# Mutating a nanobody against an ESAT-6-like protein

The starting design was a 119-residue nanobody set against a helical face of the ESAT-6-like protein from Carbonactinospora thermoautotrophica. All structures and binding outcomes here were computational predictions, not experimental measurements.

Target: MSGPAIIDVDFALMQQGVDAIKNTGKVMYEQLSQIKKDVQRLRGVWEGEASDAFDQRWQDVEKYAESAILNLARLGEILGNAKEIFNTAEQQNLQMLG

Starting design: QVKLQESGGGLVQPGESLTLSCAVSVRNVGIFSLGWYRQAPGKQREMVASIMDSGNTLYLDSVKGRFTVSRDNTKNTVKLQMNSLKPEDTAIYYCNAYSFGEVDAEDYWGQGTQVTVSS

In silico complex, binder last:
């Protein structure tokens, strides 16, 4: 097992992780957007105290879901930065060996 | 093509305030999460504040209560009001736009603006 081959595999796996996290955030955003539209449609035909109570709970759920989406974007950046730190250190090691 | 241009950085003393502004060159800024990251010398770039199209926000713990992010989709801008600045806030601040509603999720970055807090 050589160092350059291990480094290449590690970077590809880390990039796959970054992409998966970002794609998950995109999927969550799209699903949340669709649910928002469905809730608006339901509220258009459902009135009264029960409908108002549902909307209050929905607003709370919406805020929590959006916070999760934003944290996924943050996590993708953290993993991407970690990948670059490993890449920089490995390039320095290769220069020392060469 | 998405272009971001920061402004408002500078040199200030501890306890002072700055407002950073970022112009986002897109047709529909409303499909983006907007925000600010910063990078101090020798440190990783870190999220400072993010704001959704809905107005919901997320902040780095150490800036909560001192920094406020806001967006104006009619002017295609995102701003960071930085109050009670500390030497630890010294960094290059980057405007960020992230598309959740496009086919490909992508980050877009400005070139950064320097904020220096020194006594």
């Amino acid at each position: 097992m050589s160092g350059p081959a291990i480094i290449d595999v590690d970077f590809a796996l880390m990039q796959q992780g970054v992409d998966a996290i970002k794609n998950t955030g995109k999927v969550m955003y799209e699903q949340l957007s669709q649910i928002k539209k469905d809730v608006q449609r339901l509220r258009g035909v459902w009135e009264g105290e029960a409908s108002d109570a549902f909307d209050q709970r929905w607003q709370d759920v919406e805020k929590y879901a959006e916070s999760a989406i934003l944290n996924l974007a943050r996590l993708g950046e953290i993993l991407g930065n970690a990948k670059e730190i490993f890449n920089t250190a490995e390039q320095q090691n290769l220069q020392m060996l060469g | 093509q998405v272009k971001l241009q920061e402004s408002g950085g500078g040199l200030v003393q501890p306890g002072e305030s700055l407002t950073l502004s970022c112009a986002v060159s897109v047709r529909n800024v409303g499909i983006f999460s907007l925000g600010w990251y910063r990078q101090a010398p020798g440190k990783q770039r870190e999220m400072v504040a993010s704001i959704m199209d809905s107005g919901n926000t997320l902040y780095l713990d150490s800036v909560k209560g001192r920094f406020t992010v806001s967006r104006d989709n009619t002017k295609n801008t995102v701003k960071l009001q930085m109050n009670s600045l500390k030497p630890e806030d010294t960094a290059i601040y980057y405007c960020n736009a992230y598309s959740f509603g496009e086919v490909d999720a992508e980050d877009y970055w400005g070139q950064g603006t320097q904020v220096t807090v020194s006594s």

Numbering runs sequentially along each chain rather than by an antibody scheme, and all mutations belong to the binder.

CDR2 lay near target Tyr29, Glu66 and Leu70, with binder Met52 touching all three. From CDR3, Tyr98 and Phe100 reached target Ala73, while the loop's backbone hydrogen-bonded to target Lys26. In the framework, Arg45 formed a salt bridge with target Glu77.

## 1. N56A/Y59R

In CDR2, Asn56 hydrogen-bonded to target Glu66 and the backbone of target Lys63, while Tyr59 had no stable contact. The variant ranked worse than the starting design and could not be placed reliably. Alanine cannot make those side-chain bonds, which may have contributed.

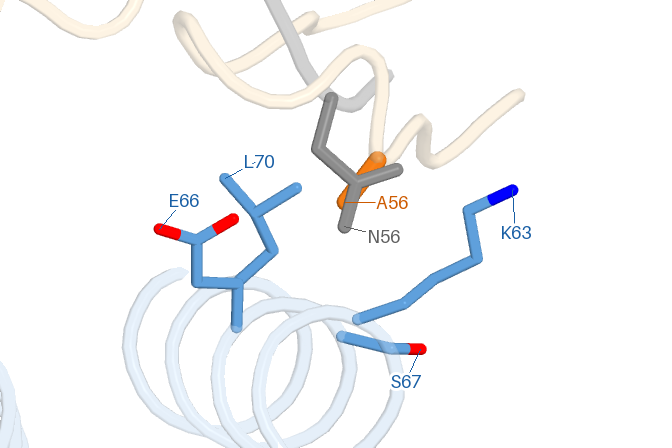
N56A near target Lys63 and Glu66, with the old side chain gray, the new one orange and target residues blue. These views use one predicted model apiece and draw its polar contacts as dashes; the text goes by what most predictions agree on, which may be fewer bonds.

## 2. N56Q/F100V

This variant lengthened the hydrogen-bonding Asn56 and shrank CDR3's Phe100, which lay against target Gly25, Tyr29, Ile69 and Ala73. It ranked far worse. No dependable pose emerged, so a displaced amide and a lost ring both remained possible causes.

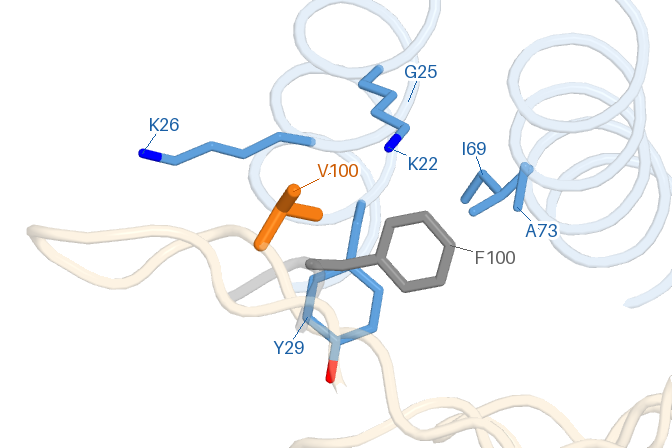
F100V laid onto the earlier pose, near target Gly25, Tyr29, Ile69 and Ala73.

## 3. F100D/E102G

Binder Phe100 covered a largely nonpolar patch, and the backbone of nearby Glu102 bonded to target Lys26. Replacing both gave a design that ranked far worse, with its placement uncertain. Burying aspartate was probably costly, and glycine may have loosened the loop.

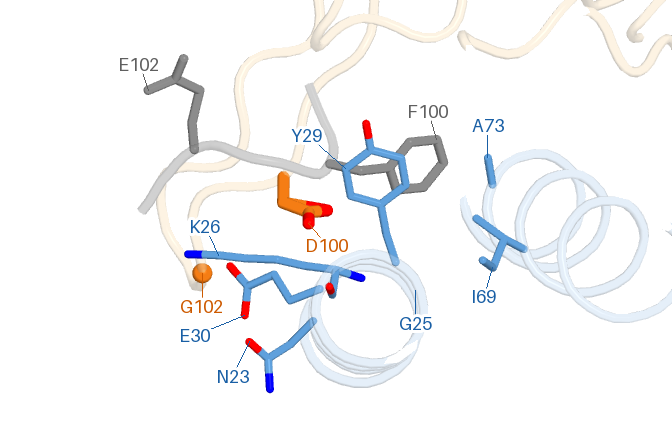
F100D/E102G laid onto the earlier pose, near target Lys26, Tyr29 and Ile69.

## 4. M52F/Y98V

Binder Met52 touched target Tyr29, Glu66 and Leu70. Binder Tyr98 met target Ala73 and Lys22, hydrogen-bonding to the latter's backbone. The pair ranked worse. Valine cannot supply that bond, but without a trustworthy pose neither mutation could be blamed.

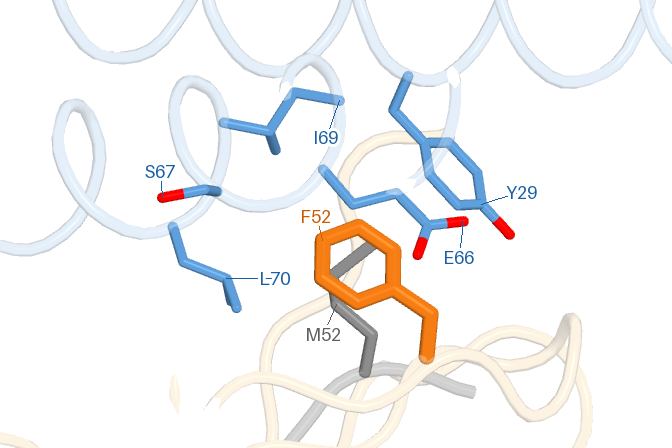
M52F beside target Tyr29, Glu66 and Leu70.

## 5. D53G/G101P/E102K

Binder Asp53 hydrogen-bonded to target Tyr29, which binder Gly101 grazed, and binder Glu102 offered its backbone to target Lys26. The variant ranked far worse, leaving the starting design as the working design. Its pose was unresolved; removing a polar contact while constraining CDR3 with proline may have disturbed both loops.

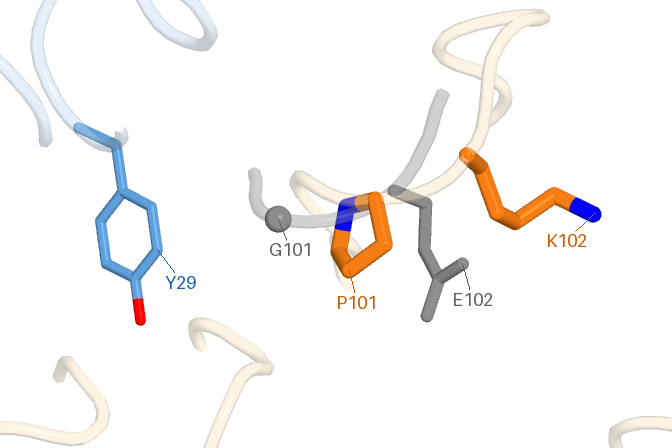
G101P/E102K laid onto the earlier pose, beside target Tyr29.

## 6. F32W/D104A/A105I

Phe32 in CDR1 had no consistent contact. In CDR3, Asp104 brushed target Lys26 and Ala105 rested against target Lys22. This combination ranked far better and became the working design.

Binder Trp32 reached target Tyr29, Glu66, Ile69 and Leu70, and binder Ala104 met target Lys22. The new Ile105 fitted against target Lys22, Gly25 and Ala73, with a backbone-to-backbone hydrogen bond to that lysine. Small helix residues such as glycine and alanine leave room for a larger hydrophobic partner, so better filling was a plausible reason, though no mutation was isolated.

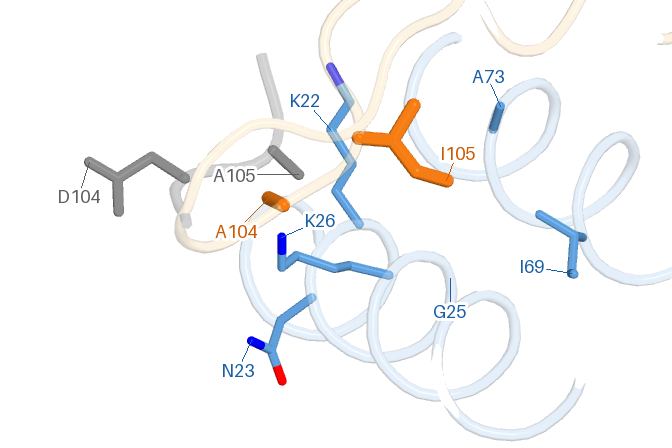
D104A/A105I near target Lys22, Gly25, Lys26 and Ala73.

## 7. Y98V/F100V

By now binder Tyr98 contacted target Leu70 and Ala73, and binder Phe100 contacted target Lys26, Tyr29 and Ile69. With valine at both positions, the design ranked better and was carried forward.

Val98 only skimmed target Leu70, while Val100 retained target Lys26 and Tyr29. Binder Ile105 gained target Leu72, and framework Trp109 gained target Arg74. Both valines had appeared in poorer variants with other partners. Perhaps the rings became dispensable once binder Trp32 and Ile105 occupied the same surface.

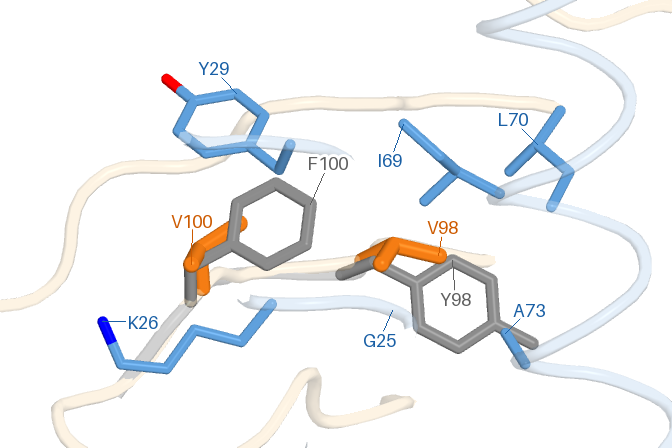
Y98V/F100V near target Lys26, Tyr29, Leu70 and Ala73.

## 8. W32F/M52F

Binder Trp32 spanned target Tyr29, Glu66, Ile69 and Leu70, whereas binder Met52 reached only target Glu66. The variant ranked better and took over as the working design.

The restored Phe32 kept tryptophan's partners, Phe52 added target Leu70, and binder Asp53 regained its hydrogen bond to target Tyr29. Two phenyl rings may have shared this patch more comfortably than tryptophan and methionine did.

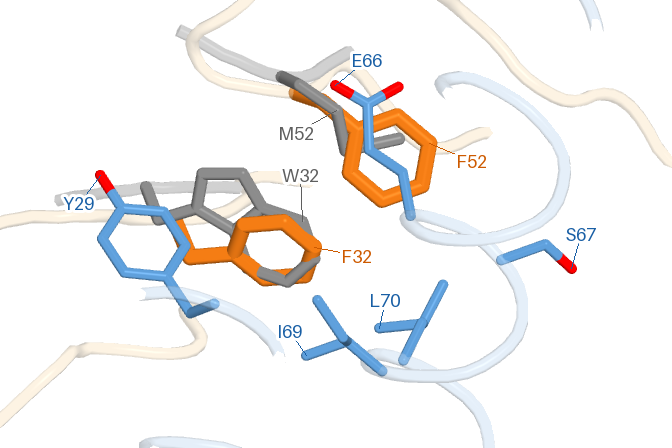
W32F/M52F against target Tyr29, Glu66, Ile69 and Leu70.

## 9. D53N/G101S

Binder Asp53 bonded to target Tyr29 but sat near the like charge of target Glu66. The backbone of binder Gly101 bonded to target Lys26. Mutating both gave a far worse ranking and no reliable pose. Any relief of repulsion was apparently outweighed, possibly because CDR3 needed a backbone shape that favors glycine.

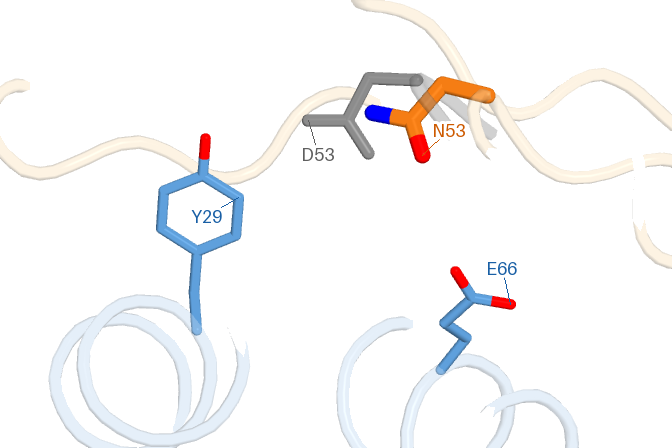
D53N near target Tyr29 and Glu66.

## 10. G30K/E102D/D107A

Gly30 in CDR1 lacked a lasting contact, and binder Glu102 held target Lys26 through its backbone. Binder Asp107 formed a salt bridge with target Arg74, close to the negative target Glu77. The variant ranked about the same and was not kept.

Lys30 touched target Tyr29, Asp102 preserved the backbone bond, and Ala107 met target Glu77. Losing the salt bridges from binder Asp107 and Arg45 may have offset the added contact and reduced repulsion.

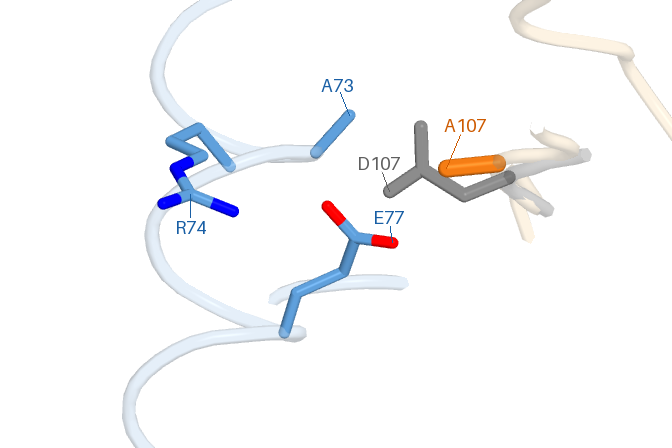
D107A beside target Ala73, Arg74 and Glu77.

## 11. L58N/E102D

Leu58 in CDR2 leaned on target Ser67, and binder Glu102 made its backbone bond to target Lys26. This pair ranked far worse. Asp102 again kept the bond, but Asn58 scarcely reached target Lys63 and Ser67. Since E102D had appeared in a neutral variant, losing leucine's nonpolar contact seemed the likelier cause.

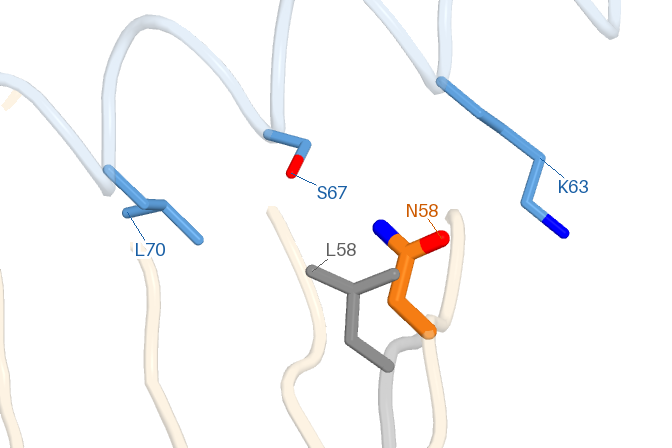
L58N near target Lys63, Ser67 and Leu70.

## 12. I105L/E106W

Binder Ile105 sat against target Lys22, Gly25 and Ala73, while binder Glu106 formed a salt bridge with the same lysine. The ranking was essentially unchanged, and the working design stayed.

Leu105 kept the backbone bond and touched target Gly25 and Lys26; Trp106 found no steady partner. This suggested that leucine was tolerated and the salt bridge was not essential.

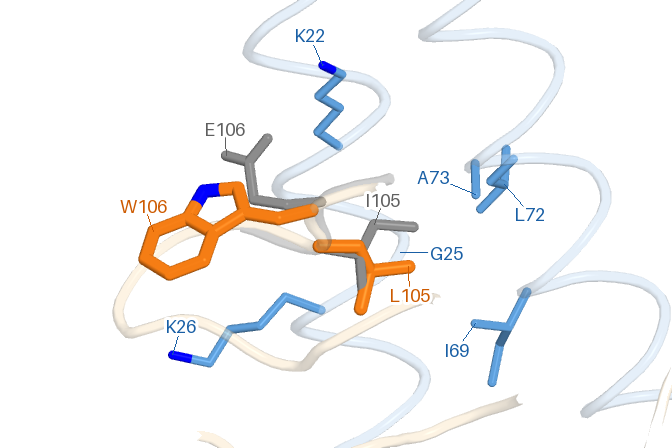
I105L/E106W near target Lys22, Gly25, Lys26 and Ala73.

## 13. F32T/T57W

Binder Phe32 bridged target Tyr29, Glu66, Ile69 and Leu70, and the backbone of CDR2's Thr57 bonded to target Lys63. The variant ranked worse. Trp57 maintained that bond, but Thr32 reached only target Tyr29, so threonine was probably too small to cover the patch.

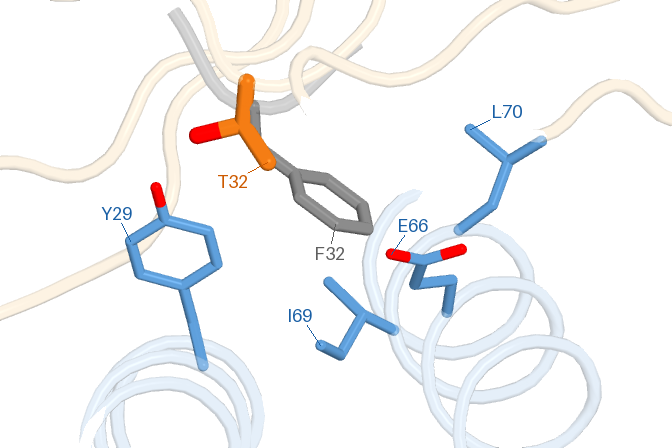
F32T facing target Tyr29, Glu66, Ile69 and Leu70.

## 14. S54H/L58Y/I105L

In CDR2, Ser54 hydrogen-bonded to target Glu66 and Leu58 touched target Ser67. Binder Ile105 filled the space by target Gly25 and Ala73. Together the mutations ranked far worse.

His54 bonded to target Lys36, Tyr58 bonded to target Glu66, and Leu105 spread to target Ile69 and Leu72 but lost its backbone bond. Binder Phe32 lost most of its partners, suggesting that the bulkier CDR2 residues made their contacts at the expense of the central fit.

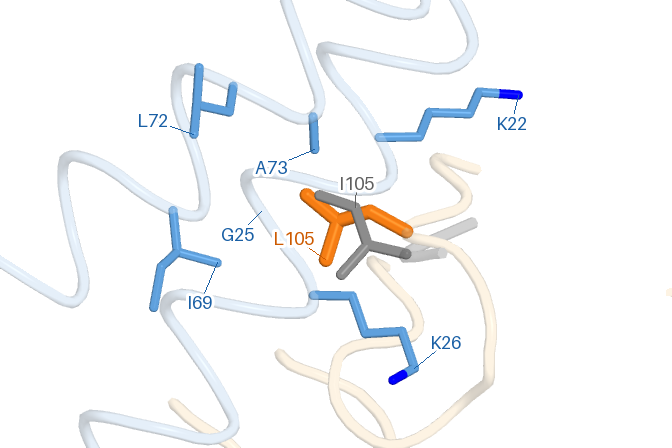
I105L among target Lys22, Gly25, Ile69, Leu72 and Ala73.

## 15. F32H/V103S/I105Q

Polar residues replaced binder Phe32, on the patch around target Ile69; Val103, whose backbone bonded to target Asn23; and Ile105, beside target Gly25 and Ala73. The result ranked worse.

His32 bonded to the backbone of target Glu66 but lost target Leu70, Ser103 lost its backbone bond, and Gln105 kept isoleucine's partners. The cost of removing polar groups from water may have contributed.

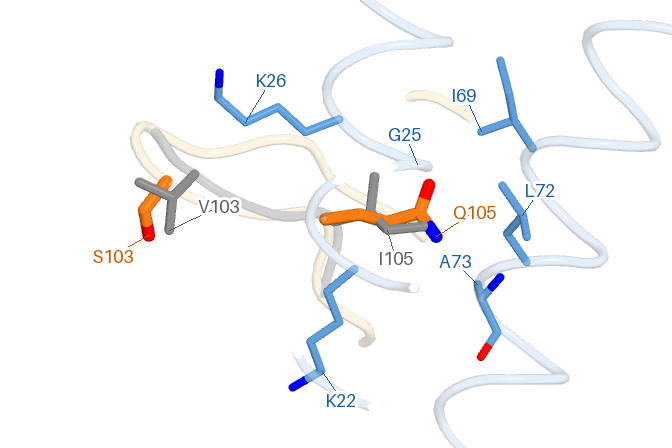
V103S/I105Q near target Lys22, Gly25, Lys26 and Ala73.

## 16. F52Y/V98E

Binder Phe52 lay against target Glu66 and Leu70, and binder Val98 against target Ala73. The variant ranked far worse and adopted a different pose.

Tyr52 now met target Tyr29, Glu30 and Ser33, hydrogen-bonding to the serine, while Glu98 bonded to target Tyr29. The original site may have had no good partner for an added hydroxyl or a buried charge.

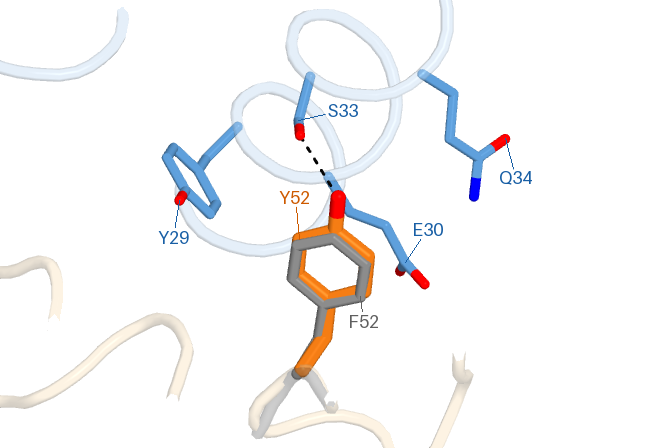
F52Y near target Tyr29, Glu30 and Ser33, with the old binder laid onto the new pose.

## 17. V98T/I105A

Binder Val98 and Ile105 both contacted target Ala73, with the isoleucine also reaching target Lys22 and Gly25. This variant ranked far worse. Both replacements made only glancing contact, and CDR3 lost backbone bonds to target Lys22, Asn23 and Lys26. The hydrophobic side chains had probably held the loop where those bonds could form.

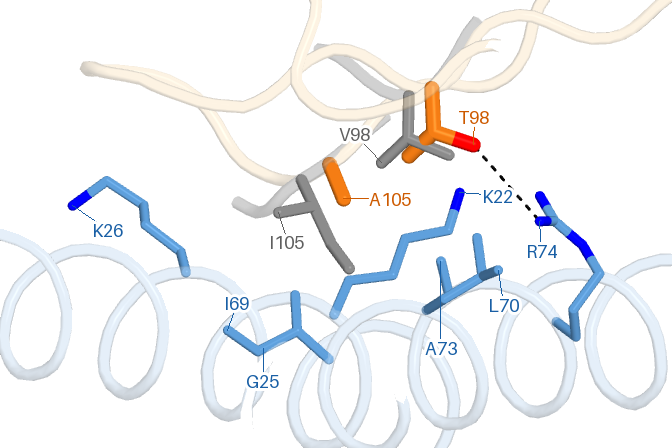
V98T/I105A near target Lys22, Gly25, Leu70 and Ala73.

## 18. F32T/S50W/E102D

Binder Phe32 covered the patch around target Ile69, CDR2's Ser50 hardly reached target Leu70, and the backbone of binder Glu102 bonded to target Lys26. The combination ranked far worse.

Trp50 gained target Leu70 and Asp102 kept its bond, but Thr32 again retained only target Tyr29. Binder Tyr37 and Leu58 also lost packing, hinting that tryptophan's bulk compounded the loss of the ring.

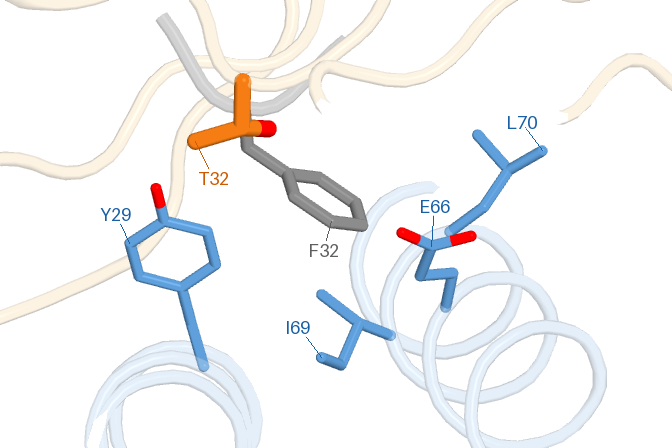
F32T near target Tyr29, Glu66, Ile69 and Leu70.

## 19. F32Y/D53S

This variant added a hydroxyl to binder Phe32, which touched target Tyr29, Glu66, Ile69 and Leu70, and shortened binder Asp53, which bonded to that tyrosine. It ranked far worse. Tyr32 held no stable contact, and Ser53 merely brushed target Tyr29. The hydroxyl may not have fitted, though its effect could not be separated from the lost hydrogen bond.

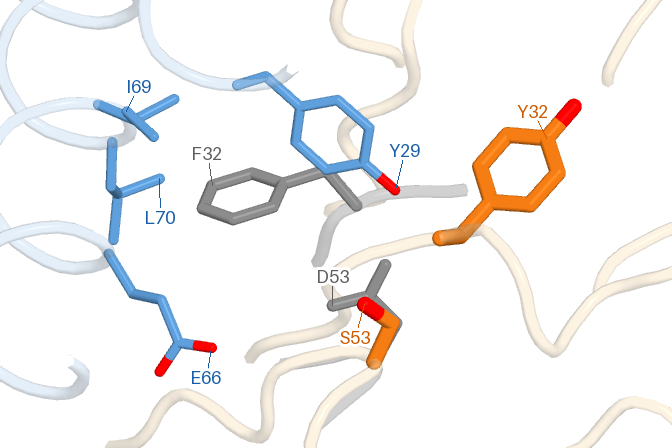
F32Y/D53S beside target Tyr29, Glu66, Ile69 and Leu70.

## The final design

Variant 8 was the best overall. It carried M52F/Y98V/F100V/D104A/A105I, ranked far better than the start and had a confidently predicted interface.

Final design: QVKLQESGGGLVQPGESLTLSCAVSVRNVGIFSLGWYRQAPGKQREMVASIFDSGNTLYLDSVKGRFTVSRDNTKNTVKLQMNSLKPEDTAIYYCNAVSVGEVAIEDYWGQGTQVTVSS

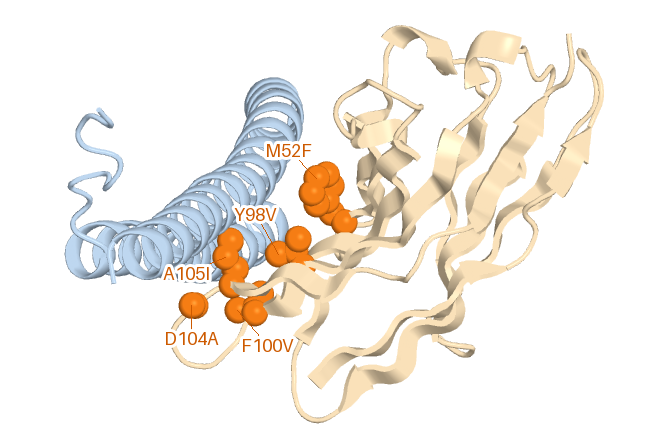
The final complex, with the target pale blue, the binder pale orange and side chains that differ from the start as orange spheres.

## What this target wants

The predictions favored hydrophobic side chains of well-matched size over target Gly25, Tyr29, Ile69, Leu70 and Ala73. On the binder, that meant phenylalanine at 32 and 52, isoleucine or perhaps leucine at 105 and, once 105 was filled, compact valines at 98 and 100. Because mutations came in groups, each preference remained an inference.

Around that core, the favored design had CDR3 backbone bonds to target Lys22, Asn23 and Lys26, with binder Gly101 retained. In CDR2, Asp53 bonded to target Tyr29, Ser54 and Asn56 bonded to target Glu66, and Leu58 covered target Ser67. Salt bridges at the edge appeared more negotiable.

The predictions disfavored variants that put polar or charged groups in the core, shrank binder Phe32 or Ile105, or added bulk at binder positions 50, 54 and 58. New contacts did not compensate when the central packing or the CDR3 backbone bonds were lost.